Scientist: We have a nanobody against a DUF4242 domain-containing protein from Pseudomonadota.

The target sequence: MKTAFHPLRTLAVAALCALTLSGTALARDIGDTTSTNHRYVIQRSFPKGALDGLDAATKAKVNQTNARFGVKWLMSFANGDKTKTFCVYEGPTEAAIREAAKANHLPVDSITEVPVTLDAH

The starting nanobody: QVQLVETGGGLVQAGGSLRLSCAASGSTFSSYYMGWFRQAPGKEREFVATISRSGGRTYYADSVKGRFTISRDNGKNMVYLQMHSLKPEDTAIYYCAAALSALFMFNGNPDYWGQGTQVTVSS

Here is the predicted structure of the unmutated complex.
Amino acid sequence: MKTAFHPLRTLAVAALCALTLSGTALARDIGDTTSTNHRYVIQRSFPKGALDGLDAATKAKVNQTNARFGVKWLMSFANGDKTKTFCVYEGPTEAAIREAAKANHLPVDSITEVPVTLDAH
Amino acid sequence: QVQLVETGGGLVQAGGSLRLSCAASGSTFSSYYMGWFRQAPGKEREFVATISRSGGRTYYADSVKGRFTISRDNGKNMVYLQMHSLKPEDTAIYYCAAALSALFMFNGNPDYWGQGTQVTVSS
């Protein structure tokens, strides 16, 4: 584990200890607040109609909840009647992806880590 | 802000009918999907029905299809649940709900809830 001291303007987790940064404790530390994000595909099943009227406000609420777990929704692909989706996400761990889905009340059929990118180029 | 008030609950014999009403107050009623949920004693709240913003699309839980009809009147800011062929297992507190989209309604996370009205179906 690497300890890095950065200007406080970048400490997103300062809430854990920023109010109390008195001369002492670090001892330990501060952990590295930057995490490596990993890419996942989440398969989900929905009743017909559940994704009707998916507007910008609804998406913003989902994105806001995801952000609490360090999770980002990148894009989704759906079958023709929008009852099955394949959602591409980034997050620090599979557990974070699952917690974000629970907080959004979104179904999860499977989560697959997909770290390798293959494209037509 | 939206406030939702349900009325029309009560005691009814099995096989009977009942109509629930939900009065919505606040601006932009027509911008919401509206719906009904219910919670029986000792059970989690479950989805019953939802209706699109315009009223053009309706969706029902399998357990109530063919017996319940959701409707709305955007001119009066009202939502209704007409219930027919009631069974003892329909006994529950019924809640009106409002959500920005079908997604939030179906996932049980609407933006606003009413206070609930009791429906009791005796055998």

How does it sit?

Colleague: Mostly through CDR3, which covers target loops around Phe46 to Ala50 and His105, and a helix bearing Thr58 and Lys61. CDR2 adds salt bridges to target Asp52 and Asp55. Numbering runs sequentially along each chain, without an antibody scheme. All structures here are predicted, and every verdict on binding is computed from them rather than measured.

Scientist: What happens with binder Arg57 to Ser, in CDR2?

Colleague: The arginine forms the salt bridge with target Asp52. The mutation is predicted to be tolerated, with about the same rank. Serine makes no steady contact, so the bridge seems dispensable. The starting design remains the running best.

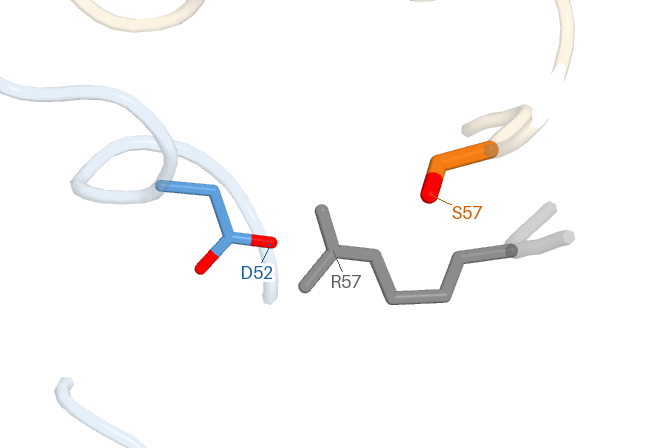
Arg57 to Ser near target Asp52, with the old side chain gray, the new one orange and target residues blue. Only one of the repeated predictions is pictured each time, with dashes for its possible hydrogen bonds; the text follows the consensus of the predictions, so the two can differ.

Scientist: And Ala102 to Leu, in CDR3?

Colleague: Alanine rests on target Ala50. This mutant comes out ahead in the prediction and becomes the running best. Leucine reaches target Asp52 and Gly53, while binder Tyr59 settles against Asp52 and binder Leu103 against Thr58. The extra packing probably outweighs Leu103's lost backbone hydrogen bond to target Ala50.

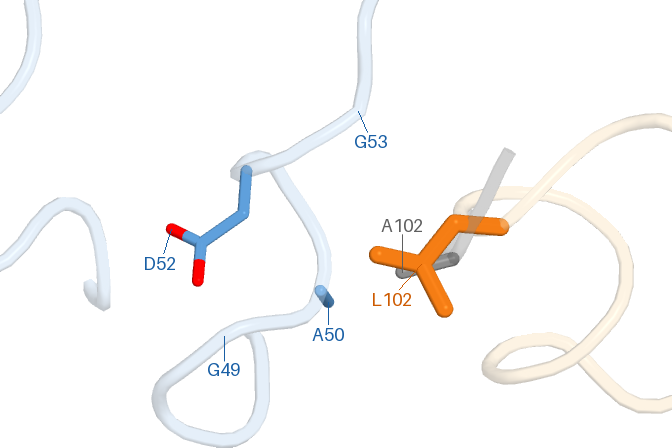
Ala102 to Leu, with target Gly49, Ala50, Asp52 and Gly53.

Scientist: What about Ser52 to Asn, in the binder's CDR2?

Colleague: That serine has no steady contact with the target. The mutant ranks lower, so serine stays. Asparagine makes no steady contact either, but binder Leu102 loses touch with target Gly53, suggesting an indirect effect.

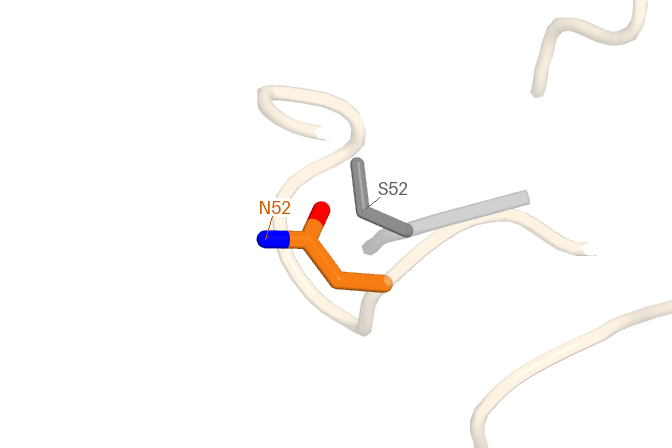
Ser52 to Asn, with no target residue near enough to draw.

Scientist: How does CDR3's Phe106 to Trp fare?

Colleague: The phenyl ring lies on target Pro47, Gly49 and Ala50. Tryptophan is predicted to be very damaging, and no reliable binding pose emerges. The larger ring may not fit so close to the loop's backbone.

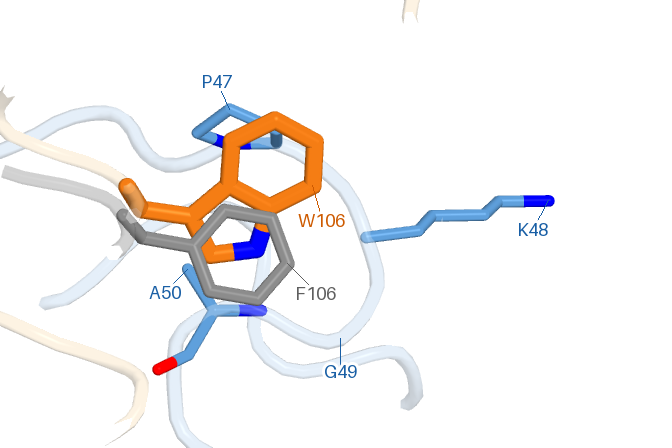
Phe106 to Trp beside the target loop from Pro47 to Ala50.

Scientist: And Phe106 to Tyr?

Colleague: It replaces the same ring on the same loop, and also ranks far lower, without a dependable pose. Even an added hydroxyl may be too bulky or too polar here. Phenylalanine stays.

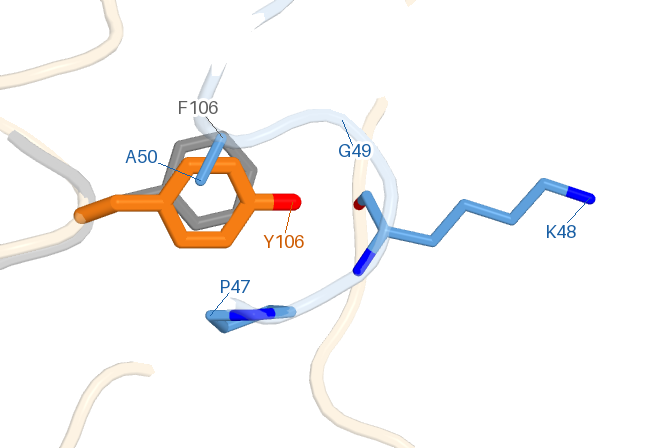
Phe106 to Tyr, laid onto the earlier design's pose, with target Pro47 to Ala50.

Scientist: What does Asn109 to Leu do in CDR3?

Colleague: Asparagine sits against target His105. The mutant is a better predicted binder, and the mutation is carried forward. Leucine touches target Asn104 as well as His105, and binder Asn107 gains a backbone hydrogen bond to His105. A nonpolar side chain probably covers the histidine ring better.

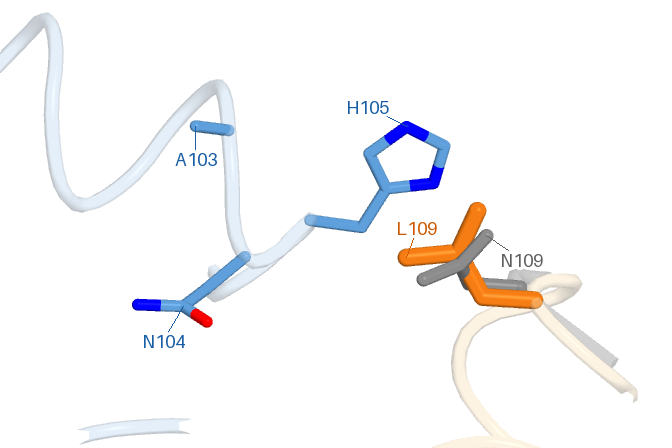
Asn109 to Leu, with target Ala103, Asn104 and His105.

Scientist: Then what of nearby Asn107 to Met?

Colleague: Besides that backbone bond, it packs against target His105 and hydrogen-bonds to the backbone of target Asn104. Methionine is predicted to be advantageous and joins the running best. It reaches target Phe46 and Pro47, while binder Leu103 picks up target Leu51. Nonpolar packing seems worth more here than the hydrogen bonds.

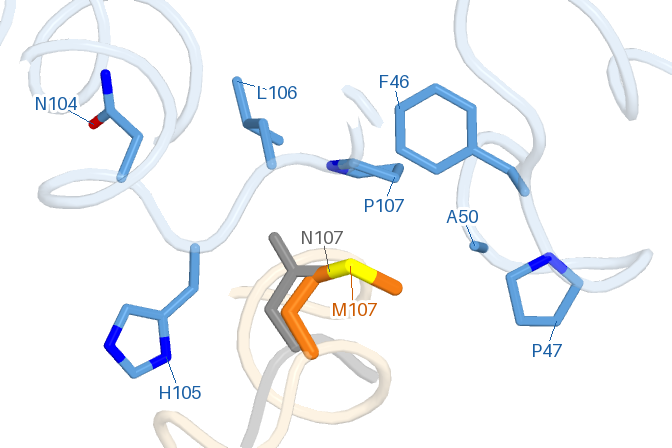
Asn107 to Met, with target Phe46, Pro47, Ala50 and Asn104 to Pro107.

Scientist: How about the binder's Phe104 to Met?

Colleague: This CDR3 ring lies along the target helix, on Thr58, Lys61 and Val62. The mutant falls far behind in the prediction. Methionine keeps Thr58 and Lys61, but the pose shifts. Despite new contacts elsewhere, binder Arg53 loses its salt bridge to target Asp55, and binder Tyr59 its hydrogen bond to Asp52. The rigid ring probably helps seat the whole nanobody.

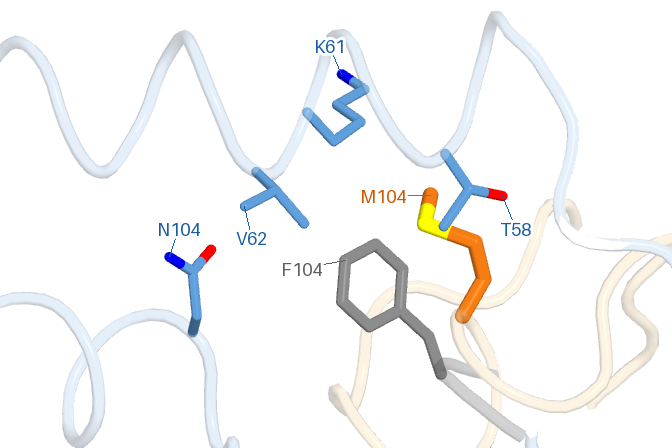
Phe104 to Met, with target Thr58, Lys61, Val62 and Asn104.

Scientist: And binder Leu109 to Ile?

Colleague: Leucine now leans on target His105. The mutant ranks higher and takes over as the running best. Isoleucine touches the same histidine, and binder Met107 loses target Pro47, so the contacts don't explain the gain.

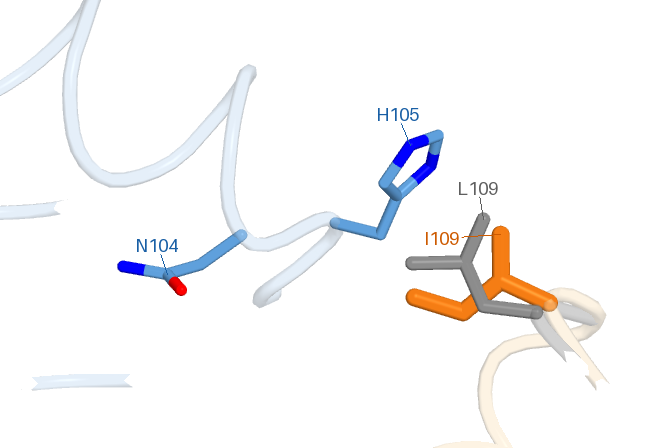
Leu109 to Ile beside target Asn104 and His105.

Scientist: What if it's Ile109 to Phe?

Colleague: Isoleucine's partner is target His105. The prediction is about level, so isoleucine stays. The ring also packs on His105; binder Met107 regains target Pro47, while binder Phe104 loses Val62. There seems to be room for bulk, but no reward.

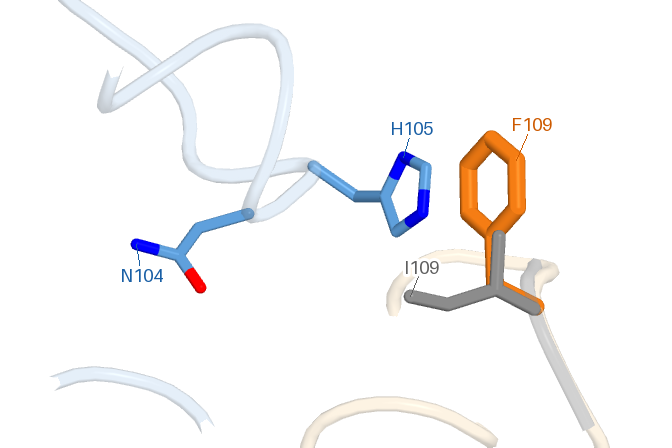
Ile109 to Phe beside target Asn104 and His105.

Scientist: What about Ser101 to Ala, in CDR3?

Colleague: Serine nestles against target Thr58 and hydrogen-bonds to it. The mutant is expected to be a much weaker binder. Alanine still touches Thr58 but cannot make that bond, and binder Phe104 slips off target Val62. The hydroxyl likely helps hold CDR3 against the helix.

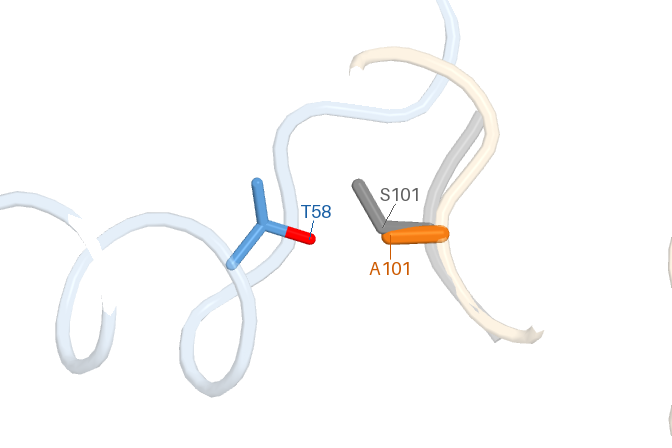
Ser101 to Ala beside target Thr58.

Scientist: And CDR2's Tyr59 to Phe?

Colleague: Tyrosine contacts target Gly49 and Asp52, with a hydrogen bond to the aspartate. This mutant ranks far lower and has no trustworthy pose. Only the hydroxyl is removed, which points to that bond as an anchor.

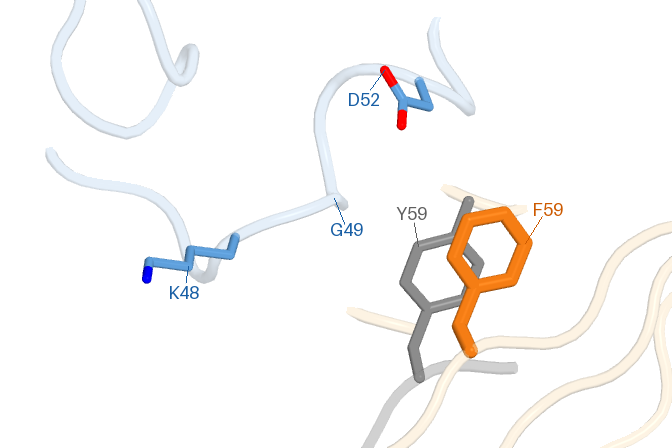
Tyr59 to Phe, with target Lys48, Gly49 and Asp52.

Scientist: How does binder Met107 to Thr do?

Colleague: In the running best, methionine spans target Phe46 and His105. Threonine makes a much poorer predicted binder. It keeps only His105, and is probably too short and polar to cover Phe46.

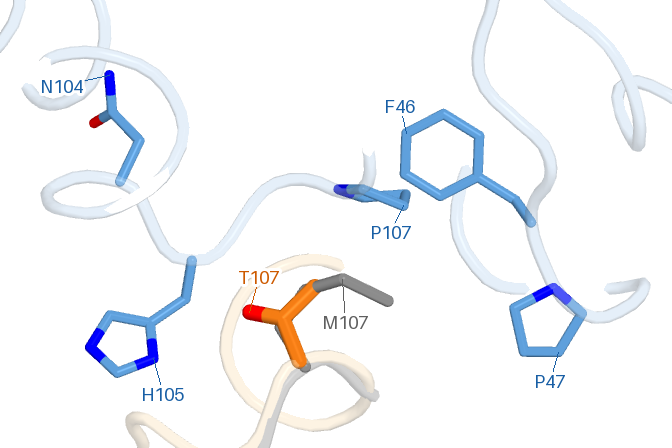
Met107 to Thr, with target Phe46, Pro47, Asn104, His105 and Pro107.

Scientist: What about Phe106 to Tyr, now with Met107 and Ile109 in the binder?

Colleague: Phenylalanine still covers target Pro47, Gly49 and Ala50. The mutation is again predicted to be severely damaging, leaving the pose uncertain. The altered neighbours apparently do nothing to accommodate the hydroxyl.

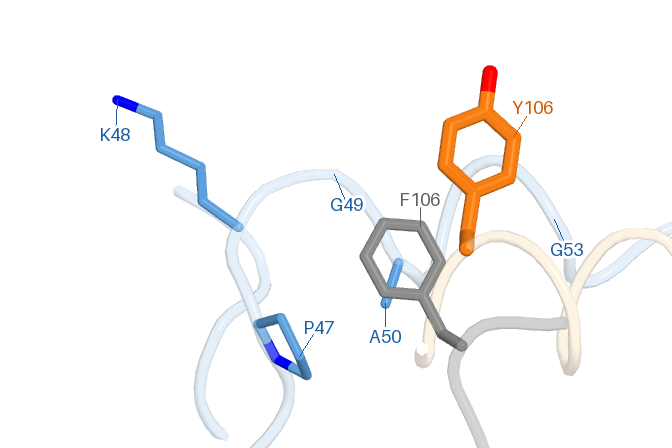
Phe106 to Tyr, with target Pro47 to Ala50 and Gly53.

Scientist: And binder Ser101 to Thr?

Colleague: Serine supplies that close contact and hydrogen bond with target Thr58. The mutant comes out far behind in the prediction, with no convincing pose. Threonine keeps a hydroxyl, but its extra methyl may crowd the site or misdirect the bond.

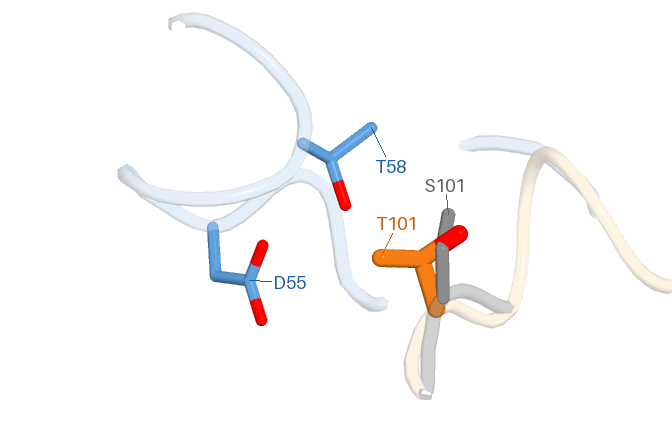
Ser101 to Thr, laid onto the earlier design's pose, with target Asp55 and Thr58.

Scientist: What does binder Leu102 to Ile give?

Colleague: Leucine currently rests against target Asp52. The mutant is expected to be a weaker binder. Isoleucine touches target Gly53 instead, so branching nearer the backbone may aim the side chain less usefully.

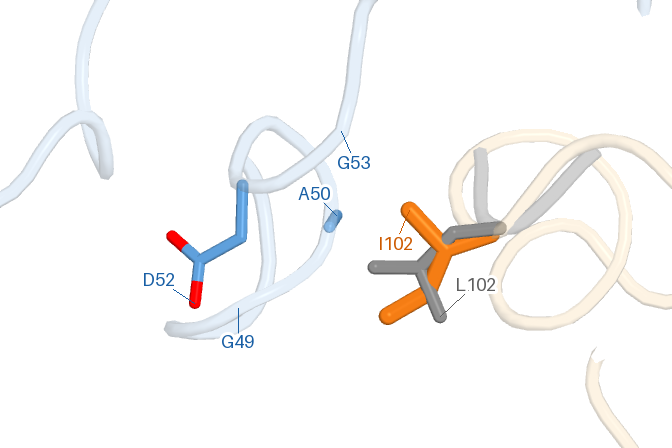
Leu102 to Ile, with target Gly49, Ala50, Asp52 and Gly53.

Scientist: And Leu103 to Trp, in CDR3?

Colleague: Leucine tucks among target Phe46, Thr58 and Leu106. The mutant ranks far lower. Tryptophan adds target Ala50, Leu51, Gly53 and Leu54, but the pose shifts: binder Ser101 and Phe104 leave Thr58, and binder Lys65 approaches the like-charged target Lys48. The bulky ring probably gains its contacts by displacing more valuable ones.

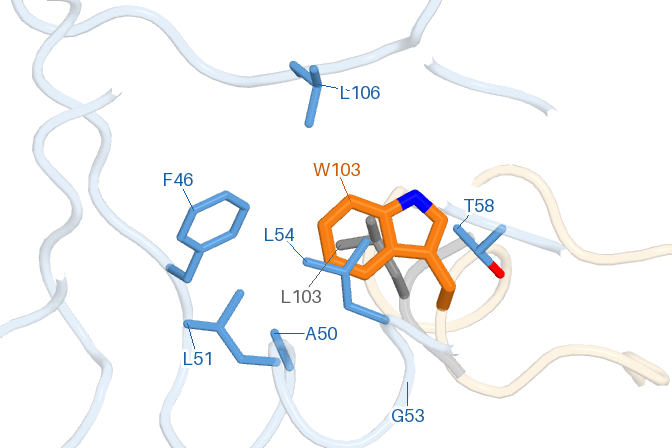
Leu103 to Trp, with target Phe46, Ala50, Leu51, Gly53, Leu54, Thr58 and Leu106.

Scientist: What happens with binder Ile109 to Tyr?

Colleague: Isoleucine packs against target His105. The rank is essentially unchanged, and isoleucine is retained. Tyrosine behaves like phenylalanine, keeping His105 while binder Met107 regains target Pro47 and binder Phe104 loses Val62. This position seems to have space for a hydroxyl too.

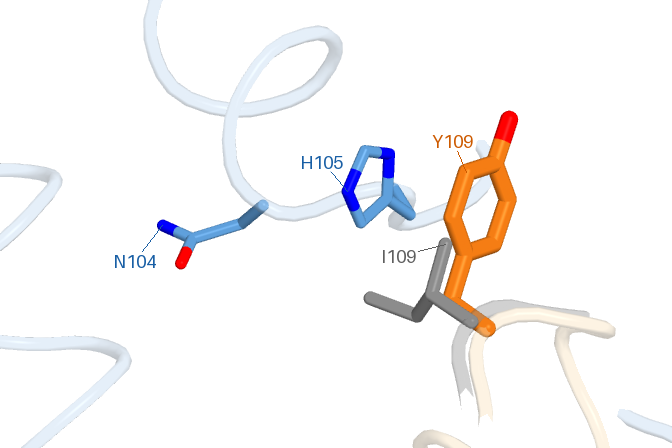
Ile109 to Tyr beside target Asn104 and His105.

Scientist: Which design is best overall?

Colleague: The one carrying Ala102 to Leu, Asn107 to Met and Asn109 to Ile, all in CDR3. It ranks far above the start, with a confidently predicted interface.

Its sequence: QVQLVETGGGLVQAGGSLRLSCAASGSTFSSYYMGWFRQAPGKEREFVATISRSGGRTYYADSVKGRFTISRDNGKNMVYLQMHSLKPEDTAIYYCAAALSLLFMFMGIPDYWGQGTQVTVSS

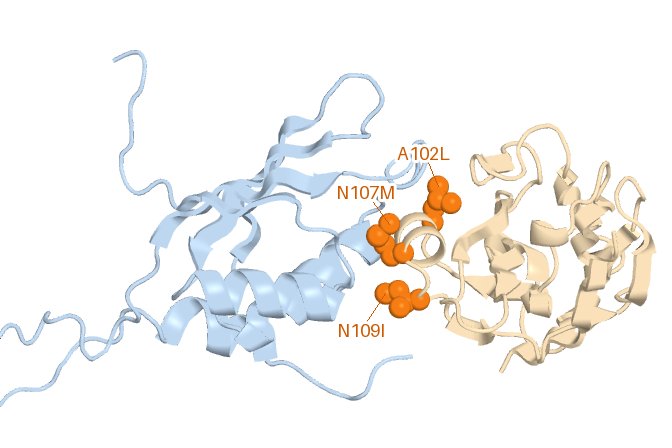
The final complex, target pale blue and binder pale orange, with side chains that differ from the start as orange spheres.

Scientist: So what does this target want from a binder?

Colleague: The predictions favor a nonpolar CDR3 with closely matched shapes. Binder Phe106 covers the target's Pro47 to Ala50 loop, Phe104 lies along the helix, and Leu103 fits among target Phe46, Thr58 and Leu106. Around them, the preferences are leucine at binder position 102 against target Asp52, a long methionine at 107 reaching target Phe46, and isoleucine or an aromatic ring at 109 against target His105.

They also favor keeping the hydroxyls of binder Tyr59 and Ser101, bonded to target Asp52 and Thr58, whereas Arg57's salt bridge looks optional. In the binder, they argue against enlarging Ser52, Ser101, Leu103 or Phe106, trading Phe104's ring for a flexible chain, shortening Met107, or putting isoleucine at 102. Extra contacts appear to help only when the existing anchors stay seated.